The target is a DUF211 domain-containing protein: MARGIRLLVLDVLKPHQPMVTDLALGLSELEGVDGVNITLVEIDKETENVKITIMGDNLDYEEIVRTIEEFGGVVHSIDMVAAGKRIIEEEETPQDKLEEY

The starting binder is a nanobody: EVQLQASGGGLVQAGGSLRLSCAASRSISSFLLMGWYRQAPGKQRELVASITSRDSTYYPDSVKGRFAISRDNAENTVYLQMNSLKPEDTAVYYCNTVTRDKETFWGQGTQVTVSS

Computed backbone of the complex, before any changes:
């Protein structure tokens, strides 16, 4: 089981071209990437805001950013990152459940 | 609010060069994405160059190798160097920016006319 960064959720802004399909394929070809999801969040006149979810093993963030930029996009923020053997997703914590009392 | 002022358009013969400037009303180091677009009569507006806050650039195939986008943070200005101009490059050119708050601002167009 590989280690390192296993999950990245990125908030990305890009011009409408090139299309998100090209970007998804480009990202999916990177070493360590098991899968890519790109979801449109908001569209403007000439730009769009997408959420890019990348899962894999030992993901190279700088290489991912460089690839996004080659397709005309820019990373606005990292919305989620997970590393290590087990992916722990942001869900209700034990602390949150205690507050329900 | 961001105000953008595009300039540098004009009439040029085919094979010539022009440099467009896009001056911003505030620091361009705060911009996430900056771009140049063009629109010819009867055609859709199209991206011709973009530059990110990390200075990564993108060009569509129609202008790649002929156009170069750059920026000067000290002058709050983004540039488009257009070389080897062709009559089909004739259009109104617009600059835009997307701020880190995800707001988009556009400059007024500047006419570029390339004669054969």
């Amino acid at each position: 089981m590989a280690r390192g960064i296993r999950l990245l959720v990125l908030d990305v802004l890009k011009p409408h071209q090139p299309m998100v399909t090209d970007l998804a394929l480009g990202l999916s070809e990177l070493e360590g990437v098991d899968g890519v999801n790109i979801t449109l969040v908001e569209i403007d006149k000439e730009t769009e805001n997408v959420k890019i979810t990348i899962m894999g093993d030992n993901l190279d963030y700088e290489e991912i950013v460089r690839t996004i930029e080659e397709f005309g996009g820019v990373v606005h923020s990292i919305d989620m990152v997970a590393a290590g053997k087990r992916i722990i997703e942001e869900e209700e914590t034990p602390q949150d459940k205690l507050e329900e009392y | 609010e961001v105000q953008l002022q595009a300039s540098g358009g004009g009439l040029v013969q085919a094979g010539g060069s022009l440099r467009l400037s896009c001056a911003a009303s505030r620091s361009i180091s705060s911009f996430l994405l900056m771009g140049w677009y063009r629109q010819a009569p009867g055609k859709q507006r199209e991206l011709v160059a973009s530059i990110t806050s990390r200075d990564s650039t993108y060009y569509p195939d129609s202008v790649k190798g002929r156009f170069a986008i750059s920026r000067d943070n000290a002058e709050n200005t983004v540039y488009l160097q257009m070389n080897s101009l062709k009559p089909e490059d004739t259009a109104v050119y617009y600059c835009n920016t997307v701020t880190r708050d995800k707001e988009t601002f556009w400059g007024q167009g500047t006419q570029v006319t390339v004669s054969s």

The site combines strand residues of the target, including D11, L13, N49, V74 and H76, with a helix carrying E62, V65, E69 and E70, and loops contributing P18, E46 and G72. The nanobody's CDR2 meets the helix, CDR1 and CDR3 lie against the strands, and framework residues touch target P15 and E46. Numbering is sequential along each chain, not an antibody scheme. All structures and outcomes here are computed, so real binding may differ.

The first mutant has S to P at position 53 and R to Y at position 100, and is predicted to hold the target better than the starting binder. Position 53 still only grazes target V74, and position 100 keeps its backbone hydrogen bond to target H76. Elsewhere, binder Y58 picks up target F71 and V98 picks up L13, while L33 loses P15 and K102 loses L13. Neither mutation can be credited alone, and both enter the current lead.

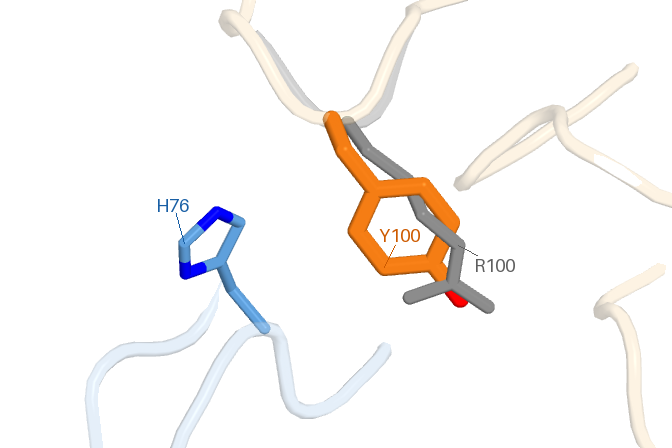
R to Y at position 100 beside target H76, with the old side chain gray, the new one orange and the target blue. Throughout, dashed lines are the polar contacts of just the one model drawn; some don't hold up in repeat predictions, and the text doesn't count them.

S to V at position 56 with Y to W at position 100 makes predicted binding far worse. The tryptophan adds packing against target H76, but valine has no hydroxyl to hydrogen-bond with target E69. Binder T52 and R54 also lose their packing, which suggests a loosened CDR2.

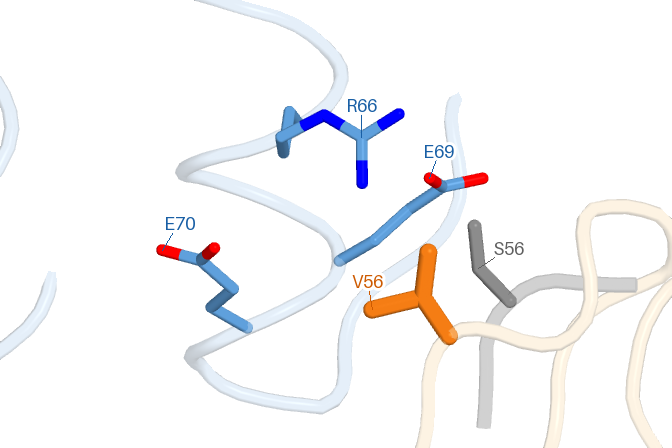
S to V at position 56, near target R66, E69 and E70.

Next come S to A at position 50 and Y to T at position 100, and the computed verdict is a large loss. The complex has no reliable arrangement. Binder S50 only brushed target G72, and Y100 bonded through its backbone, so the old contacts offer little explanation.

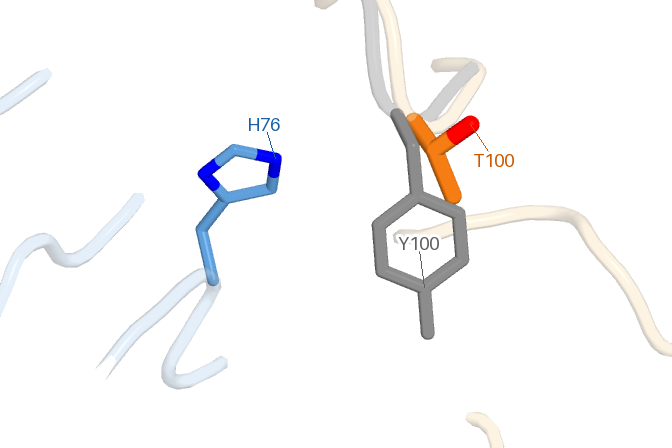
Y to T at position 100, beside target H76.

With Y to T at position 58, the prediction is a badly impaired binder. The tyrosine, in CDR2, lay across target P18, F71 and G72, whereas threonine reaches only G72. A short side chain apparently cannot cover this patch.

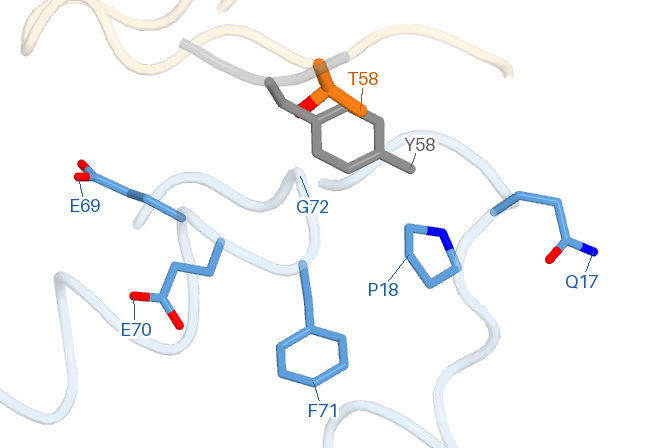
Y to T at position 58, facing target P18, F71 and G72.

S to V at position 56, by itself, is predicted to lower affinity sharply. No trustworthy binding geometry emerges, so valine does harm even without the tryptophan at 100. The likely cost is the serine's hydrogen bond to target E69.

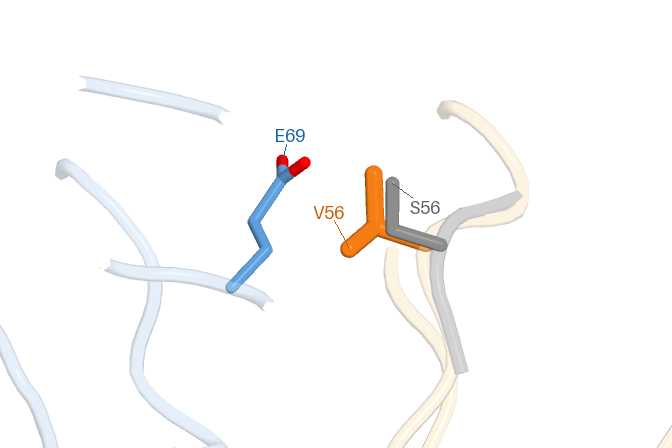
S to V at position 56 near target E69, with the mutant laid onto the lead's pose.

The binder bearing L to D at position 32 and R to F at position 54 is expected to bind far worse, and cannot be placed with confidence. Its L32, in CDR1, had nestled against target L13, V74 and H76, an unwelcoming place for a carboxylate. Its R54 had formed salt bridges with target E62 and E69, which phenylalanine cannot do. Either change could be responsible.

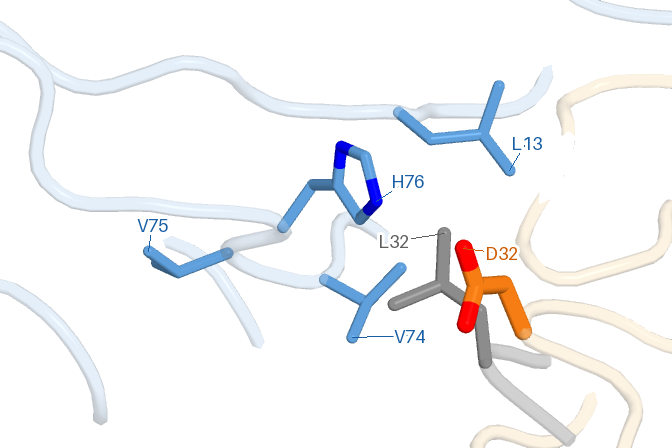
L to D at position 32, among target L13, V74 and H76.

K to Y at position 102 improves predicted binding. The lysine, in CDR3, made a salt bridge to target D11, hydrogen-bonded to N49 and rested on H76. Tyrosine hydrogen-bonds to D11 and packs against D11, L13, N49 and H76. A broad ring with a polar tip seems to suit this mixed surface better than a charge does, and it joins the current lead.

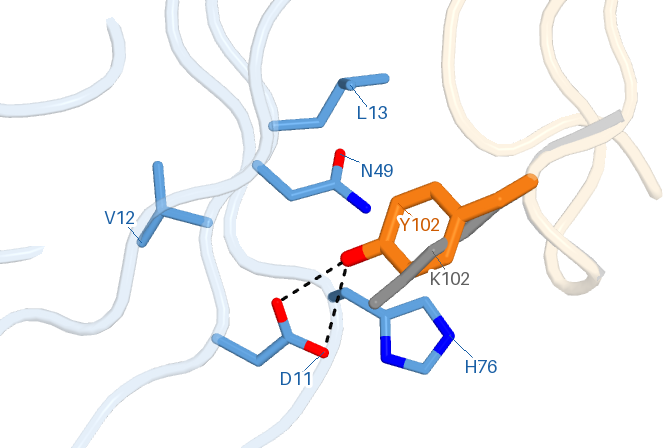
K to Y at position 102, among target D11, L13, N49 and H76.

For P to V at position 53 with Y to R at position 58, the modelled result is a large loss. The nanobody docks differently, with the valine making no lasting contact. The arginine forms a salt bridge with target E29 and retains F71, but gives up the tyrosine's contacts with P18, E70 and G72.

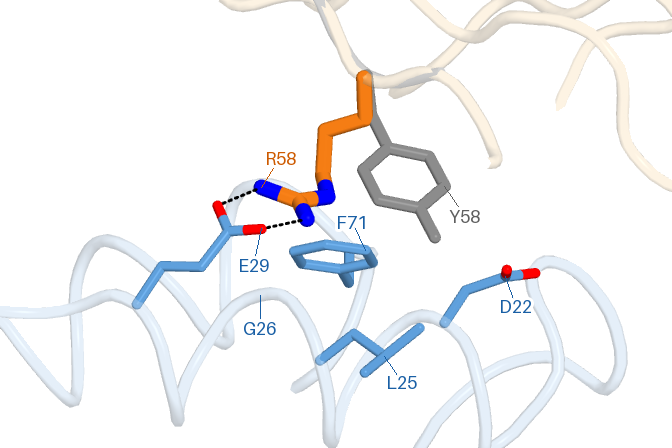
Y to R at position 58 near target E29 and F71, with the previous binder laid onto the new pose.

S to T at position 56 with Y to R at position 100 gives an impaired binder in the prediction. Threonine keeps the hydrogen bond to target E69, arginine adds a hydrogen bond to the backbone of target H76, and binder T52 now touches E69. These contacts do not account for the decline.

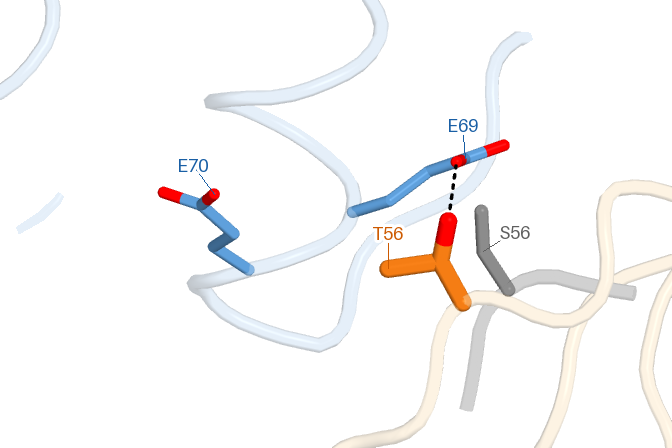
S to T at position 56, beside target E69 and E70.

S to H at position 56 with Y to F at position 58 is computed to lower affinity. Phenylalanine preserves the tyrosine's packing, while histidine bonds to the backbone of target E69 and leans on E70. The altered bond or the missing tyrosine hydroxyl could be the cause.

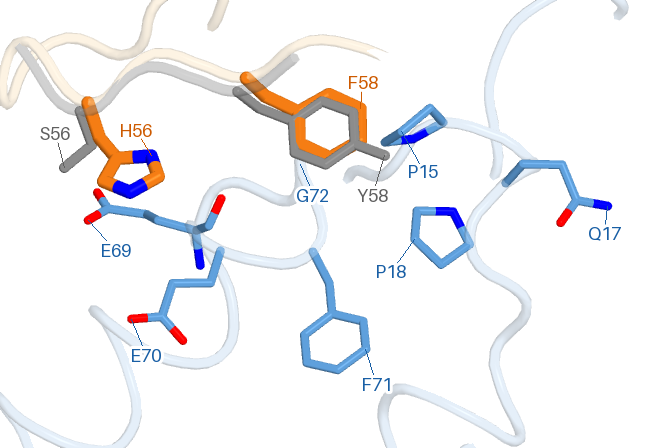
S to H at position 56 and Y to F at position 58, near target P18, E69, E70 and F71.

Carrying Y to Q at position 58 and Y to L at position 100, the nanobody is predicted to attach far less well than the current lead. Leucine keeps the backbone bond to target H76. Glutamine finds the backbone of target E70 and touches G72, but leaves P18 and F71, and binder L33 slips off target V74. The lost ring packing is a plausible contributor.

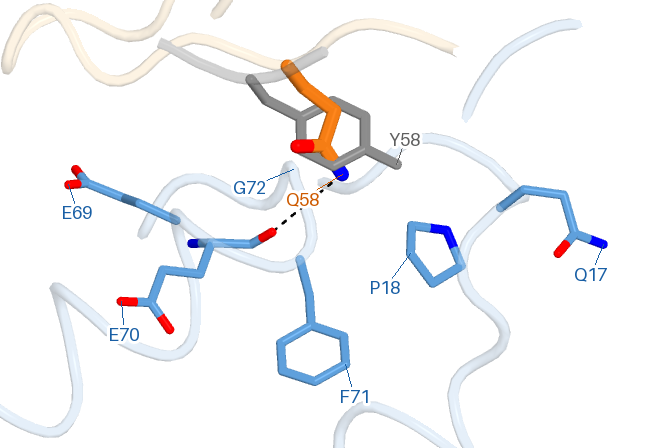
Y to Q at position 58, near target P18, E70, F71 and G72.

Y to V at position 58 weakens predicted binding. Like threonine, valine reaches only target G72, so a nonpolar side chain alone seems insufficient. Why it suffers less than threonine is not evident from the contacts.

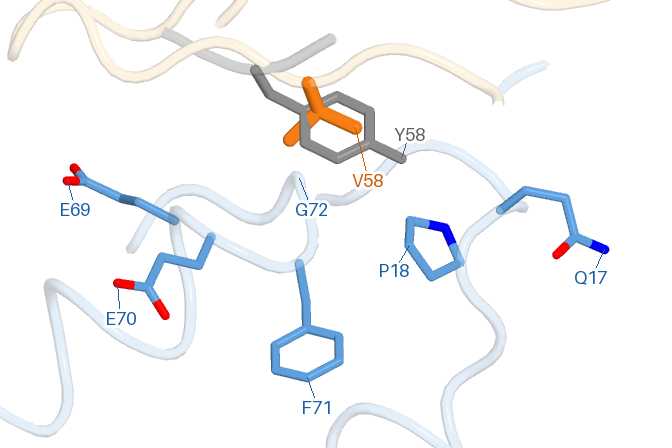
Y to V at position 58, facing target P18, F71 and G72.

Y to G at position 58 comes out as a large computed loss. Without a side chain, the position has no stable contact with the target, which again argues for a ring spanning the patch from P18 to G72.

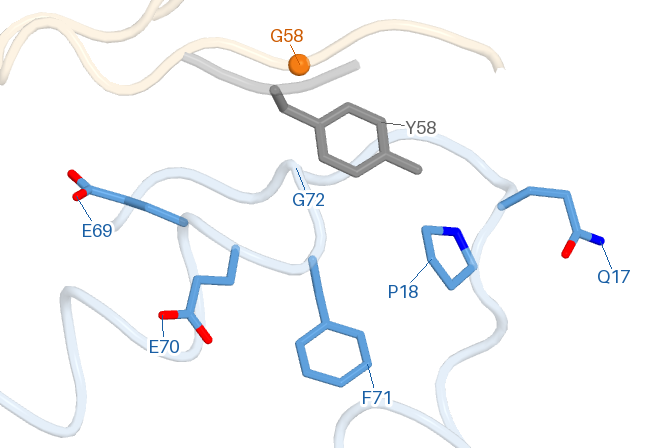
Y to G at position 58, opposite target P18, F71 and G72.

The mutant with S to P at position 56 and Y to L at position 102 is predicted to be severely impaired. Its placement is uncertain. Each mutation removes a hydroxyl, one serving target E69 and the other D11, and proline also constrains the CDR2 backbone. Their effects cannot be separated.

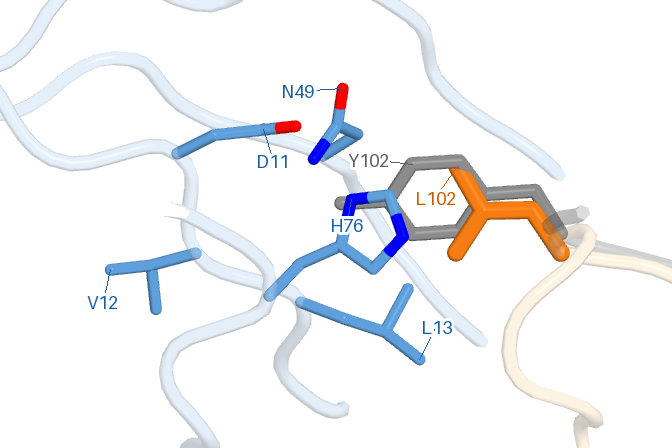
Y to L at position 102, near target D11, L13, N49 and H76.

Y to Q at position 100 with Y to H at position 102 greatly reduces expected affinity, leaving no dependable model of the complex. Histidine may be too short to bridge target D11 and L13 as tyrosine did, though the glutamine, replacing the residue bonded to target H76, may share the blame.

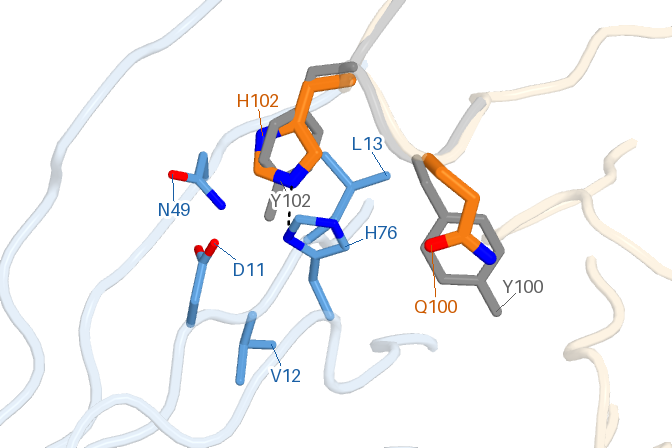
Y to Q at position 100 and Y to H at position 102, near target D11, L13 and H76.

With Y to R at position 102, the nanobody is predicted to bind less tightly than the current lead. Arginine behaves much as lysine did, forming a salt bridge with target D11 and a hydrogen bond with N49, and packing on N49 and H76. It misses L13, supporting the idea that the ring's coverage is worth more than the charge pair.

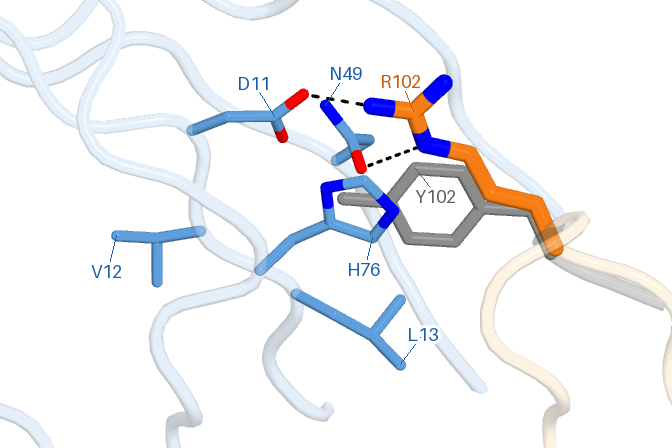
Y to R at position 102, among target D11, L13, N49 and H76.

R to E at position 54 together with V to I at position 98 makes modelled binding far worse. No convincing docking is found. Glutamate would put a negative charge beside target E62 and E69, so repulsion is a natural suspect, although the larger isoleucine could also crowd target L13.

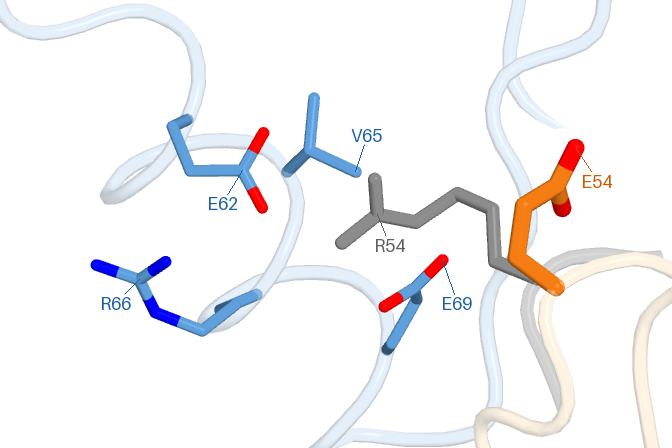
R to E at position 54 near target E62, V65 and E69, with the mutant laid onto the lead's pose.

For L to V at position 33 with T to N at position 52, the predicted verdict is a gain. Valine stays on target V74 but lets go of L13. Asparagine keeps the threonine's contact with V74 and adds a hydrogen bond to target E69, joining binder R54 and S56 around that glutamate. This bond may explain the gain, but neither mutation is tested alone. Both pass into the current lead.

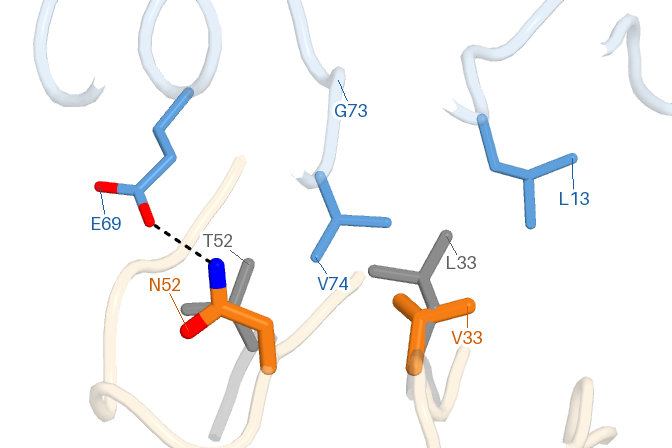
L to V at position 33 and T to N at position 52, near target L13, E69 and V74.

S to Y at position 56 with Y to T at position 102 yields a heavily impaired binder by prediction, with no credible fit to the target. Tyrosine may be too bulky for the serine's place against target E69, and threonine is probably too short to bond with D11 and N49 while covering L13.

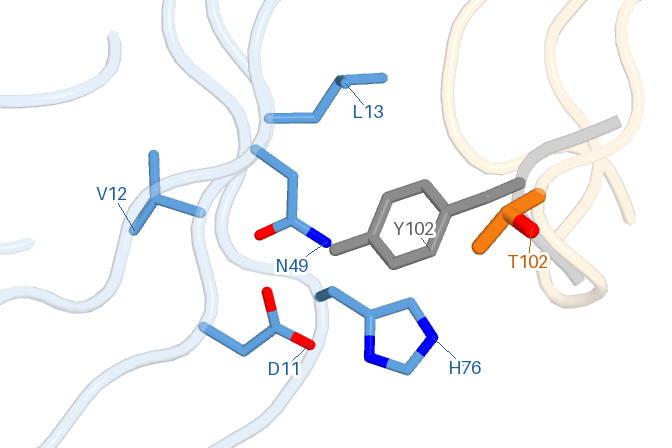
Y to T at position 102 near target D11, L13, N49 and H76, with the mutant laid onto the lead's pose.

The best design overall carries V33, N52, P53, Y100 and Y102. Its modelled interface is confident, and it is predicted to bind far better than the starting nanobody.

Its sequence is: EVQLQASGGGLVQAGGSLRLSCAASRSISSFLVMGWYRQAPGKQRELVASINPRDSTYYPDSVKGRFAISRDNAENTVYLQMNSLKPEDTAVYYCNTVTYDYETFWGQGTQVTVSS

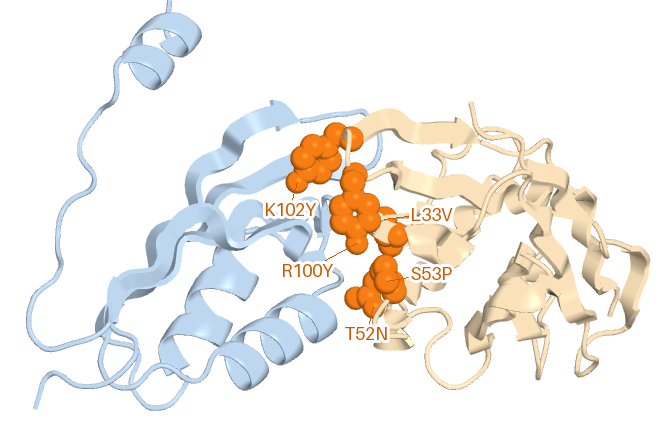
The final complex, with the target pale blue, the binder pale orange and the side chains that differ from the start as orange spheres.

Against this target, the predictions favor two tyrosines on the binder: Y58 spread over target P18, E70, F71 and G72, and Y102 bonding to D11 and N49 while covering L13 and H76. At the acidic helix, they favor positive R54 between target E62 and E69, with small polar S56 and, more tentatively, N52 also engaging E69. Nonpolar binder residues L32, V33 and V98 cover the target's L13 and V74. Binder Y100 is worth keeping, though its backbone bond to H76 does not explain the preference and it is never changed alone. The predictions argue against shrinking 58, putting valine at 56, or trading the ring at 102 for a positive charge. On the weaker evidence of paired mutations, they also discourage other replacements at 56 and acidic side chains at 32 or 54.